# Side-chain replacements in a minibinder for a bacterial protein

The target was a bacterial pleckstrin homology domain-containing protein from Actinomycetota.

Target sequence: MAQVRRVGQDLEVRLTVGEKIAALRGDLRVPLSAVTAVDVVTEPLAAVTGARAPGLGLPGRAKIGTWRQRGRRTFAVARAHVPAVRIALSGQRDDVLIVSLPDAEAVAASLRAPAQG

Starting binder sequence: MSYYEWFIEAARLIFEEFPSEKERKEAYKVVKAIALNNGYSEEEIDEYWERAVKEVKEEKENQ

A model of the two together, with the target as the first chain:
């Protein structure tokens, strides 16, 4: 599964080999200062809205890749029945990240907190 | 994106993200699995992949 963590002053999203190929993207790294909101979505497939960028479909119940709605770009690694962290961004390639994680609540809490000691 | 364009973009990603041939072979297995799931025959996949890899290598040679 994908991983989301703080790395220095950045937010890092590490993708598996399969996720990189499905999304046609490498790992993501954005400034933490670009993060404007963080929450957890329990229905991550429903949270990914808009039109998917053209590409090949994946086996199983997942939305992986880029979705667009009225110019708003959502990068998703969303899997059925796996809660996701939803991250709003300012001034970045993607406006929203939605990433299913086994520990989504803990990761979201970490991203909301001030700099950890 | 047309289906051949997908193979081109996948090849670019693989050469950018996976520096060793061992890693690239493993990544190609994923490419093939995805294409099979979308109804491409193994013969189509091999042909399109070989073309895509050739184009990506030529791009890098001209940089």
């Amino acid at each position: 599964m994908a991983q989301v963590r703080r790395v220095g002053q950045d937010l890092e999203v590490r993708l598996t080999v399969g996720e990189k190929i499905a999304a046609l993207r490498g790992d993501l790294r954005v400034p933490l200062s670009a993060v404007t909101a963080v929450d957890v979505v329990t229905e991550p497939l429903a949270a990914v809205t808009g039109a998917r960028a053209p590409g090949l479909g994946l086996p199983g119940r997942a939305k992986i890749g880029t979705w667009r709605q009225r110019g708003r770009r959502t990068f998703a690694v969303a899997r059925a029945h796996v809660p996701a962290v939803r991250i709003a961004l300012s001034g970045q390639r993607d406006d929203v990240l939605i990433v299913s994680l086994p520990d989504a609540e803990a990761v979201a809490a970490s991203l909301r907190a001030p700099a950890q000691g | 994106m047309s289906y051949y364009e997908w193979f081109i973009e996948a090849a670019r990603l693989i050469f950018e993200e996976f520096p060793s041939e061992k890693e690239r072979k493993e990544a190609y297995k994923v490419v093939k699995a995805i294409a099979l799931n979308n109804g491409y025959s193994e013969e189509e996949i091999d042909e399109y992949w070989e073309r895509a890899v050739k184009e990506v290598k030529e791009e890098k040679e001209n940089q």

All structures and binding effects described here were predicted, and none was measured.

## Met1Phe, Glu9Lys, Phe18Arg and Ala27Asp

This variant ranked far below the starting design, which remained the template. No reliable binding mode emerged. Binder loop residue Phe18 had rested against target Val17, and Ala27 in helix 2 had grazed target Val17 and Ile21. Placing charges beside these nonpolar groups may have been costly, although the four replacements could not be judged separately.

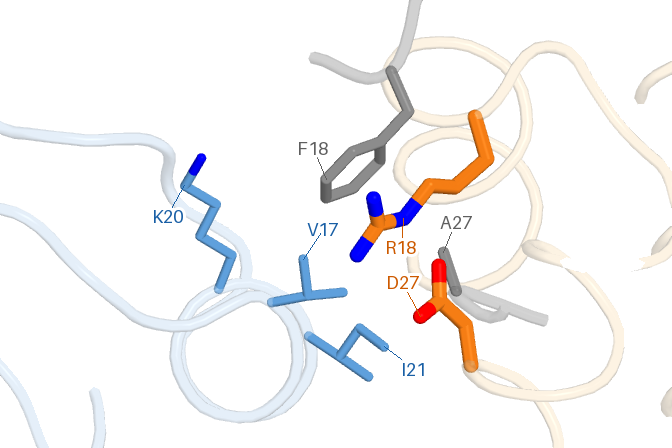
Ala27Asp and Phe18Arg are shown with target Val17, Lys20 and Ile21, with old side chains gray, new ones orange and target residues blue. In every panel, a dashed line is a polar contact in that particular model; the text follows the consensus of the predictions, so the two can differ.

## Ile34Phe, Asn37Met and Glu50Lys

Predicted affinity increased, and this variant became the template. In binder helix 2, Ile34 had touched target Leu56 and Leu58, whereas Phe34 touched only Leu58. Met37 kept asparagine's contact with target Pro59, and a nonpolar chain plausibly suited that ring better. Position 50, in helix 3, stayed clear of the target. No single replacement could be credited.

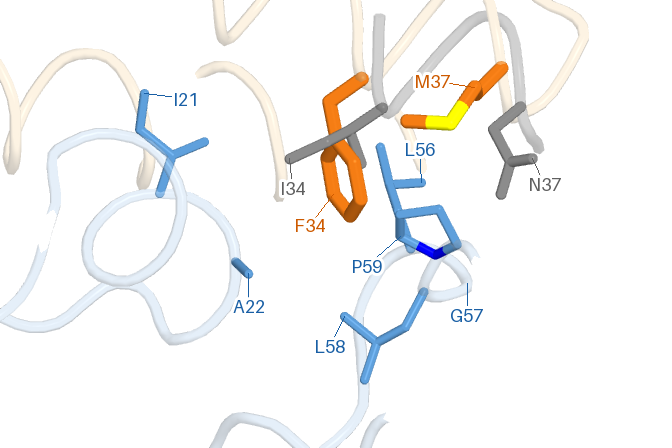
Ile34Phe and Asn37Met are shown with target Ile21, Ala22 and Leu56 through Pro59.

## Leu13Phe, Glu17Leu, Phe18Trp and Phe34Tyr

The combination was predicted to be highly damaging and gave no dependable complex. Leucine could not reproduce the salt bridge from binder Glu17, in helix 1, to target Lys20. The other replacements enlarged interface side chains, so crowding may also have contributed.

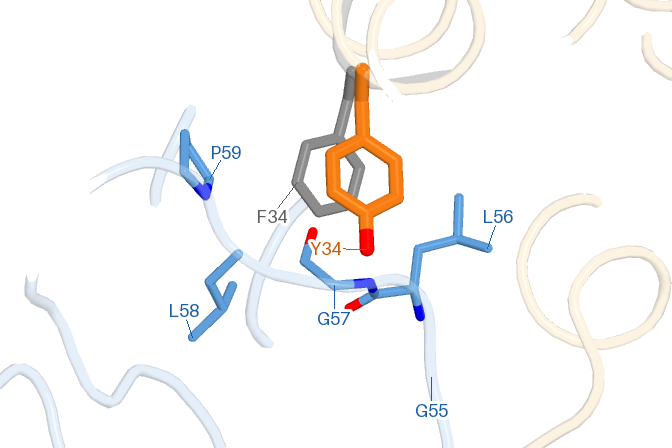
Phe34Tyr, overlaid on the template's pose, is shown with target Gly55 through Pro59.

## Leu13Val

This variant ranked lower. From binder helix 1, Leu13 had reached target Lys20, Ile21, Leu24 and Arg25. The shorter valine retained only Lys20 and Leu24, suggesting that it left useful surface uncovered in this template.

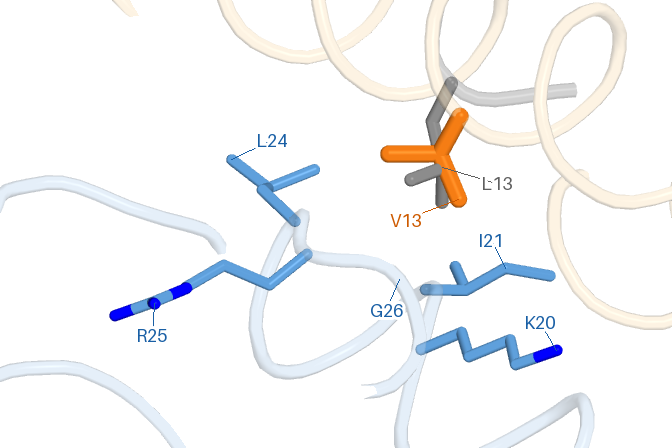
Leu13Val is shown with target Lys20, Ile21 and Leu24 through Gly26.

## Phe18Tyr

The variant outperformed the template in silico and took its place. Binder Phe18 had made a nonpolar contact with target Val17, while Tyr18 instead formed a hydrogen bond to target Lys20. The added hydroxyl probably helped by giving this loop position a polar partner without sacrificing its ring.

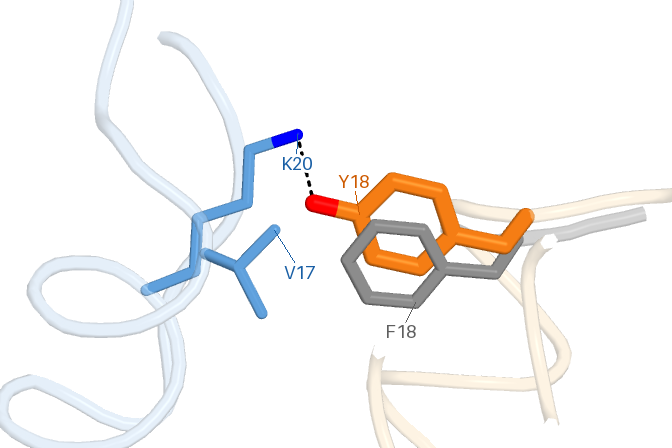
Phe18Tyr is shown with target Val17 and Lys20.

## Trp6Arg, Leu13Val and Glu17Lys

These helix 1 replacements were expected to hurt greatly, and the binder could not be placed with confidence. Trp6 had covered target Ile21, Leu24, Gly55 and Leu56, a largely hydrophobic patch poorly suited to arginine. Lysine at binder position 17 also exchanged attraction to target Lys20 for likely repulsion.

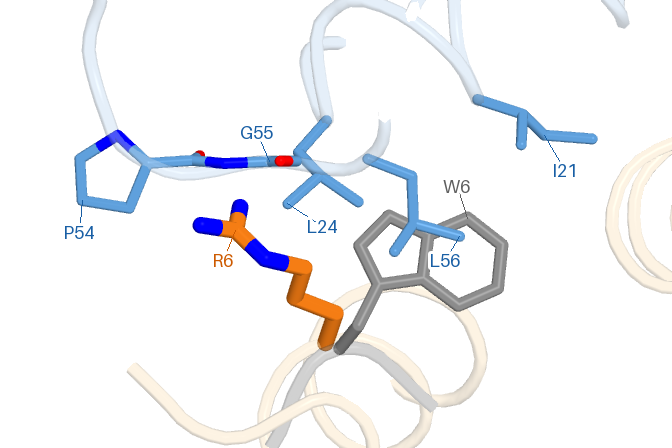
Trp6Arg, overlaid on the template's pose, is shown with target Ile21, Leu24 and Pro54 through Leu56.

## Ile8Val, Met37Phe and Asn38Lys

Predicted affinity decreased. In binder helix 2, Asn38 had donated a hydrogen bond to the backbone of target Gly57, but Lys38 merely touched target Leu56. Binder Phe37 still met target Pro59, and position 8 remained outside the interface. The missing bond was a plausible cause, though binder Trp6 also lost contact with target Leu24.

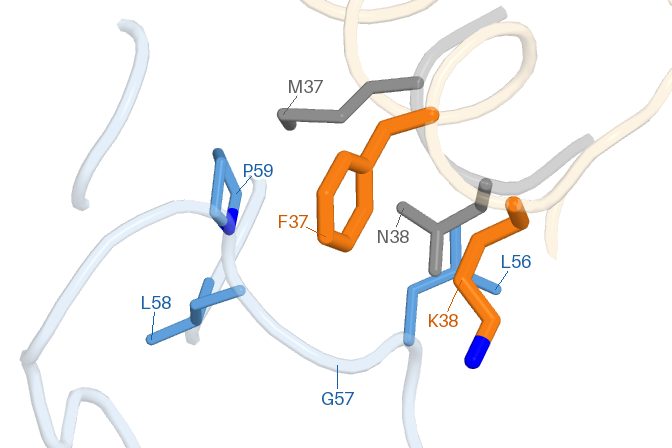
Asn38Lys and Met37Phe are shown with target Leu56 through Pro59.

## Trp6Tyr

This single replacement ranked far lower. Binder Tyr6 kept target Leu24 and Leu56 and hydrogen-bonded to the backbone of Ile21, but gave up tryptophan's packing against Ile21 and Gly55. The new bond apparently could not compensate for the loss of the broad indole surface.

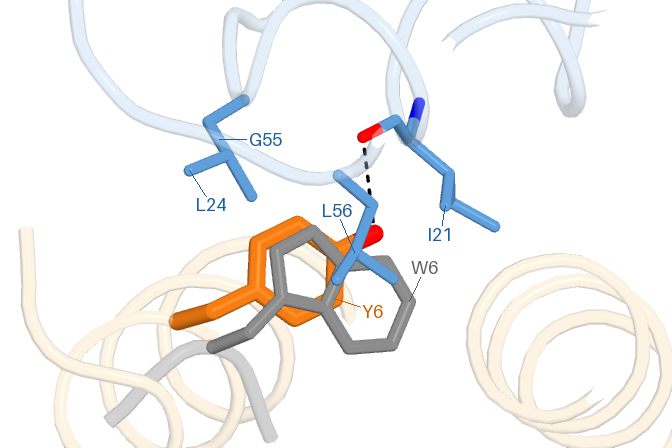
Trp6Tyr is shown with target Ile21, Leu24, Gly55 and Leu56.

## Glu9Arg, Ala10Gln, Glu17Phe and Val30Ile

The variant underperformed severely in silico, with no credible docked arrangement. Binder Glu17Phe removed the charge that paired with target Lys20. Ala10Gln added bulk near target Leu24, as did Val30Ile near target Val17 and Ile21. The individual effects remained unresolved.

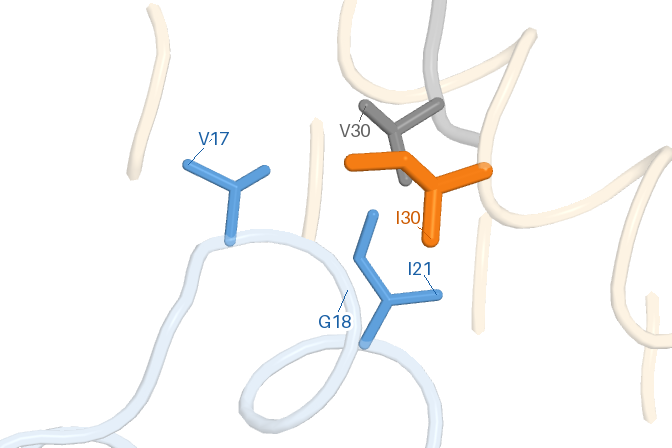
Val30Ile is shown with target Val17, Gly18 and Ile21.

## Glu9Phe, Tyr18Phe, Phe34Ser and Met37Ala

This set ranked much lower, and its placement on the target was uncertain. In the current template, binder Phe34 spanned target Ala22 and Leu56 through Pro59, with binder Met37 also against Pro59. Shortening both probably stripped away much nonpolar packing, while Tyr18Phe removed the hydroxyl available to target Lys20.

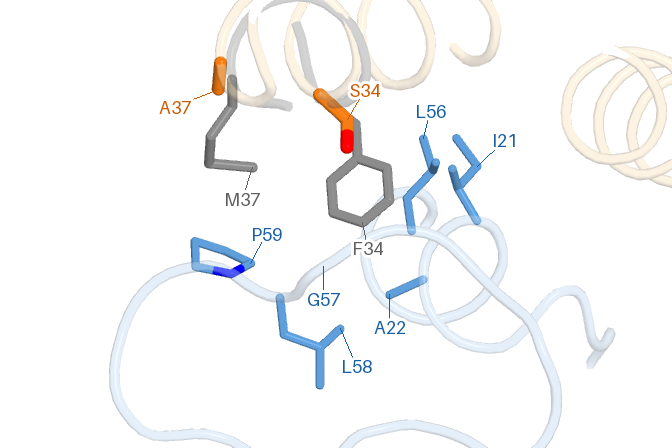
Phe34Ser and Met37Ala, overlaid on the template's pose, are shown with target Ile21, Ala22 and Leu56 through Pro59.

## Leu13Phe

The replacement was predicted to be damaging. Binder Phe13 added target Ile21 and Gly26 to leucine's contacts with Lys20, Leu24 and Arg25. However, binder Met1 and Glu9 lost target Leu24, and binder Glu17 lost its packing against Gly26. The larger ring may have gained its contacts at its neighbors' expense.

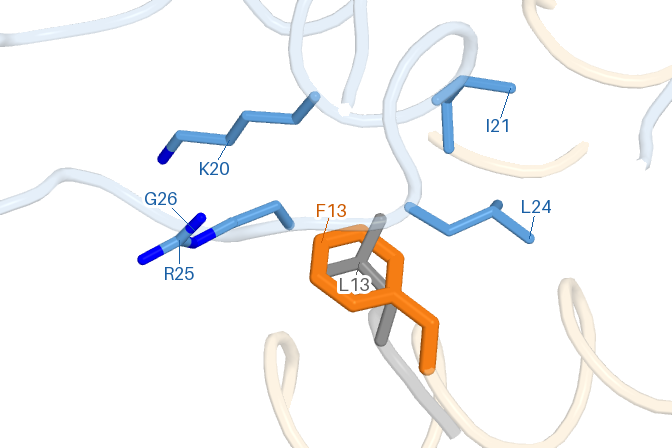
Leu13Phe is shown with target Lys20, Ile21 and Leu24 through Gly26.

## Leu13Val with Tyr18 present

Here valine was predicted to be advantageous, and the variant became the template. Binder Val13 kept target Leu24 and Arg25 but released Lys20, while binder Tyr18 gained packing against target Val17 and Lys20. The smaller residue may have let the tyrosine settle closer. Because the same replacement had ranked lower alongside Phe18, its value appeared to depend on position 18.

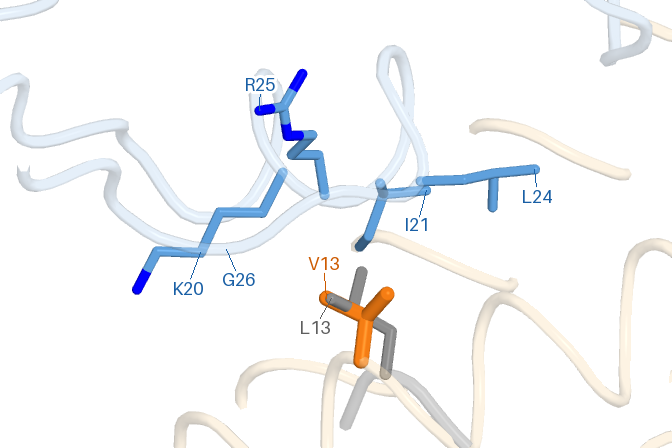
Leu13Val is shown with target Lys20, Ile21 and Leu24 through Gly26.

## Ala10Leu

Predicted affinity fell sharply, and no trustworthy complex was obtained. Ala10, in binder helix 1, had only brushed target Leu24. That light contact probably did not signify spare room, and leucine may have obstructed the helix's approach or disturbed the binder's own packing.

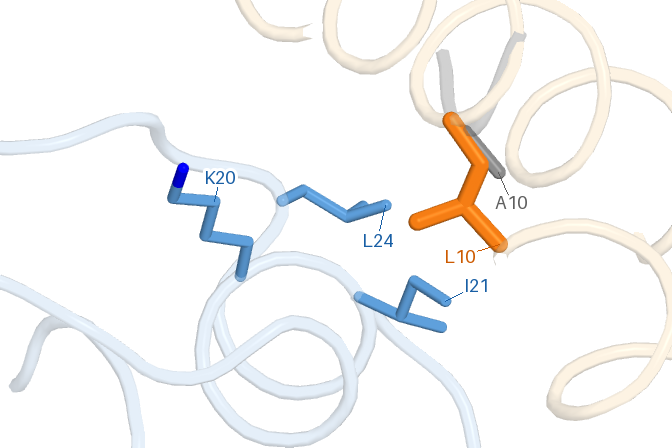
Ala10Leu, overlaid on the template's pose, is shown with target Lys20, Ile21 and Leu24.

## Glu9Arg, Ile14Val, Pro19Ser and Val31Ala

This variant ranked higher and was adopted as the template. Binder Arg9 preserved the contact with target Leu24, and Ala31 preserved that with target Ile21. Binder Val14 no longer reached Ile21, binder Trp6 lost target Gly55, and loop position 19 stayed away from the target. These contacts did not explain the gain.

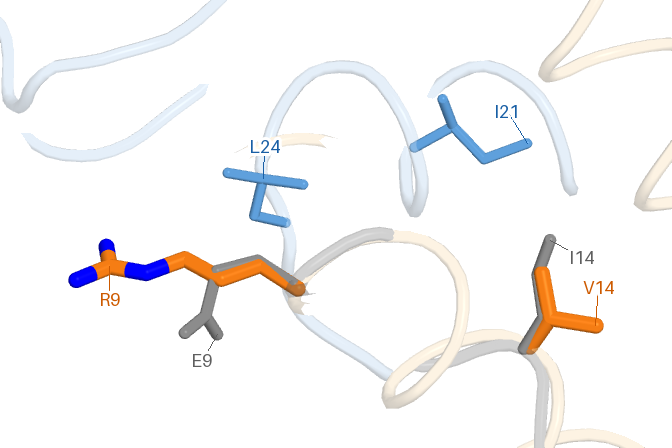
Glu9Arg and Ile14Val are shown with target Ile21 and Leu24.

## Trp6Phe, Tyr18Met, Met37Leu and Asn38Met

Together these replacements were expected to hurt substantially. Binder Phe6 retained only target Leu24, and Leu37 left target Pro59. Binder Met18 touched target Val17, Lys20 and Ile21 but lacked the hydrogen bond to Lys20, while Met38 lost the interface altogether, including the bond to target Gly57. New contacts along binder helix 2 apparently did not offset these losses.

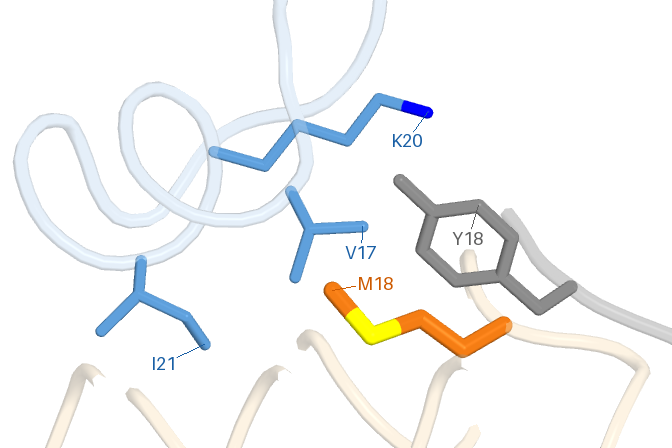
Tyr18Met is shown with target Val17, Lys20 and Ile21.

## Glu17Asp

The shorter acid underperformed in silico. Like glutamate, binder Asp17 formed a salt bridge with target Lys20, touched Gly26 and hydrogen-bonded to the backbone of Asp27, close to that residue's negative charge. The unchanged contacts offered no explanation, although aspartate's lower helix propensity may have mattered.

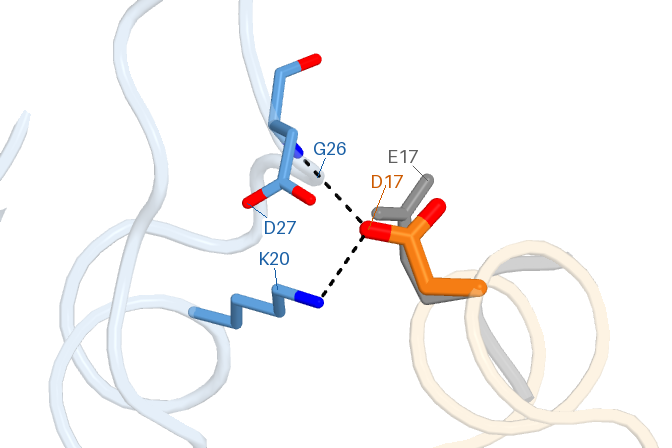
Glu17Asp is shown with target Lys20, Gly26 and Asp27.

## Asp46Glu, Val53Ala and Glu61Ala

These replacements were predicted to be tolerated, with essentially no change in rank, and the template was kept. All lay in binder helix 3 and made no persistent contact with the target before or after.

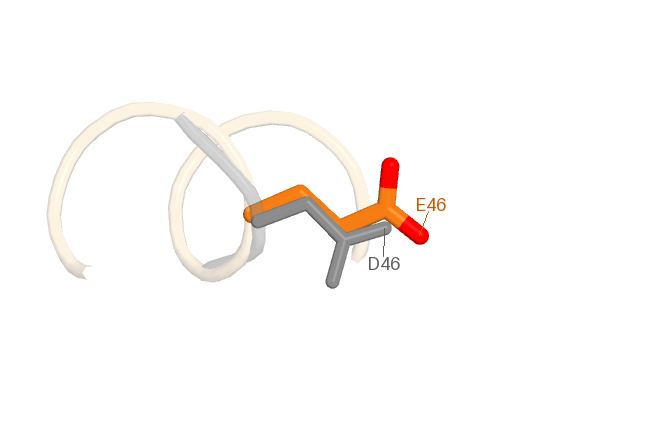
Asp46Glu is shown with no target residue near enough to be drawn.

## The final design

The best design carried Glu9Arg, Leu13Val, Ile14Val, Phe18Tyr, Pro19Ser, Val31Ala, Ile34Phe, Asn37Met and Glu50Lys. It ranked far above the starting design, and its interface was predicted with confidence.

Final binder sequence: MSYYEWFIRAARVVFEEYSSEKERKEAYKVAKAFALMNGYSEEEIDEYWKRAVKEVKEEKENQ

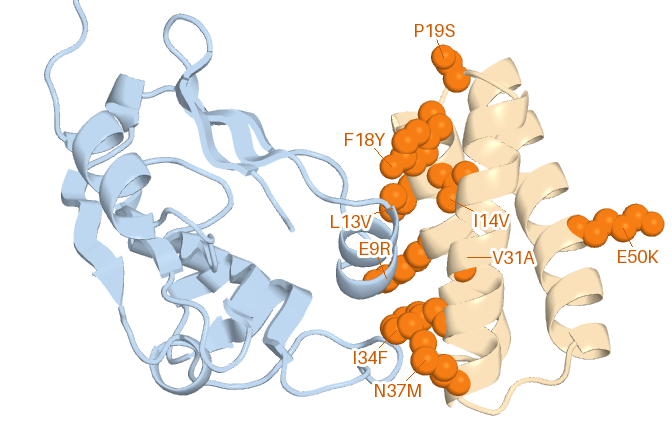
The final complex is shown with the target pale blue, the binder pale orange and side chains that differ from the start as orange spheres.

## What the predictions favored

The predictions favored broad nonpolar coverage of target Ile21, Leu24 and the Leu56 to Pro59 loop. Binder position 6 did best with tryptophan, while Phe34 and Met37 covered the loop, though their merits were never isolated. Binder Val30 and Ala31 lay against target Ile21.

The preferred polar residues were binder Glu17 and Tyr18, both engaging target Lys20, and binder Asn38, bonded to the backbone of target Gly57. With Tyr18 present, valine was favored at position 13.

The single replacements argued against added bulk at binder positions 10 and 13, tyrosine at 6 and aspartate at 17. Less directly, the combined variants argued against placing charges on the hydrophobic patch, shrinking positions 34 and 37, or removing the polar partners of target Lys20 and Gly57.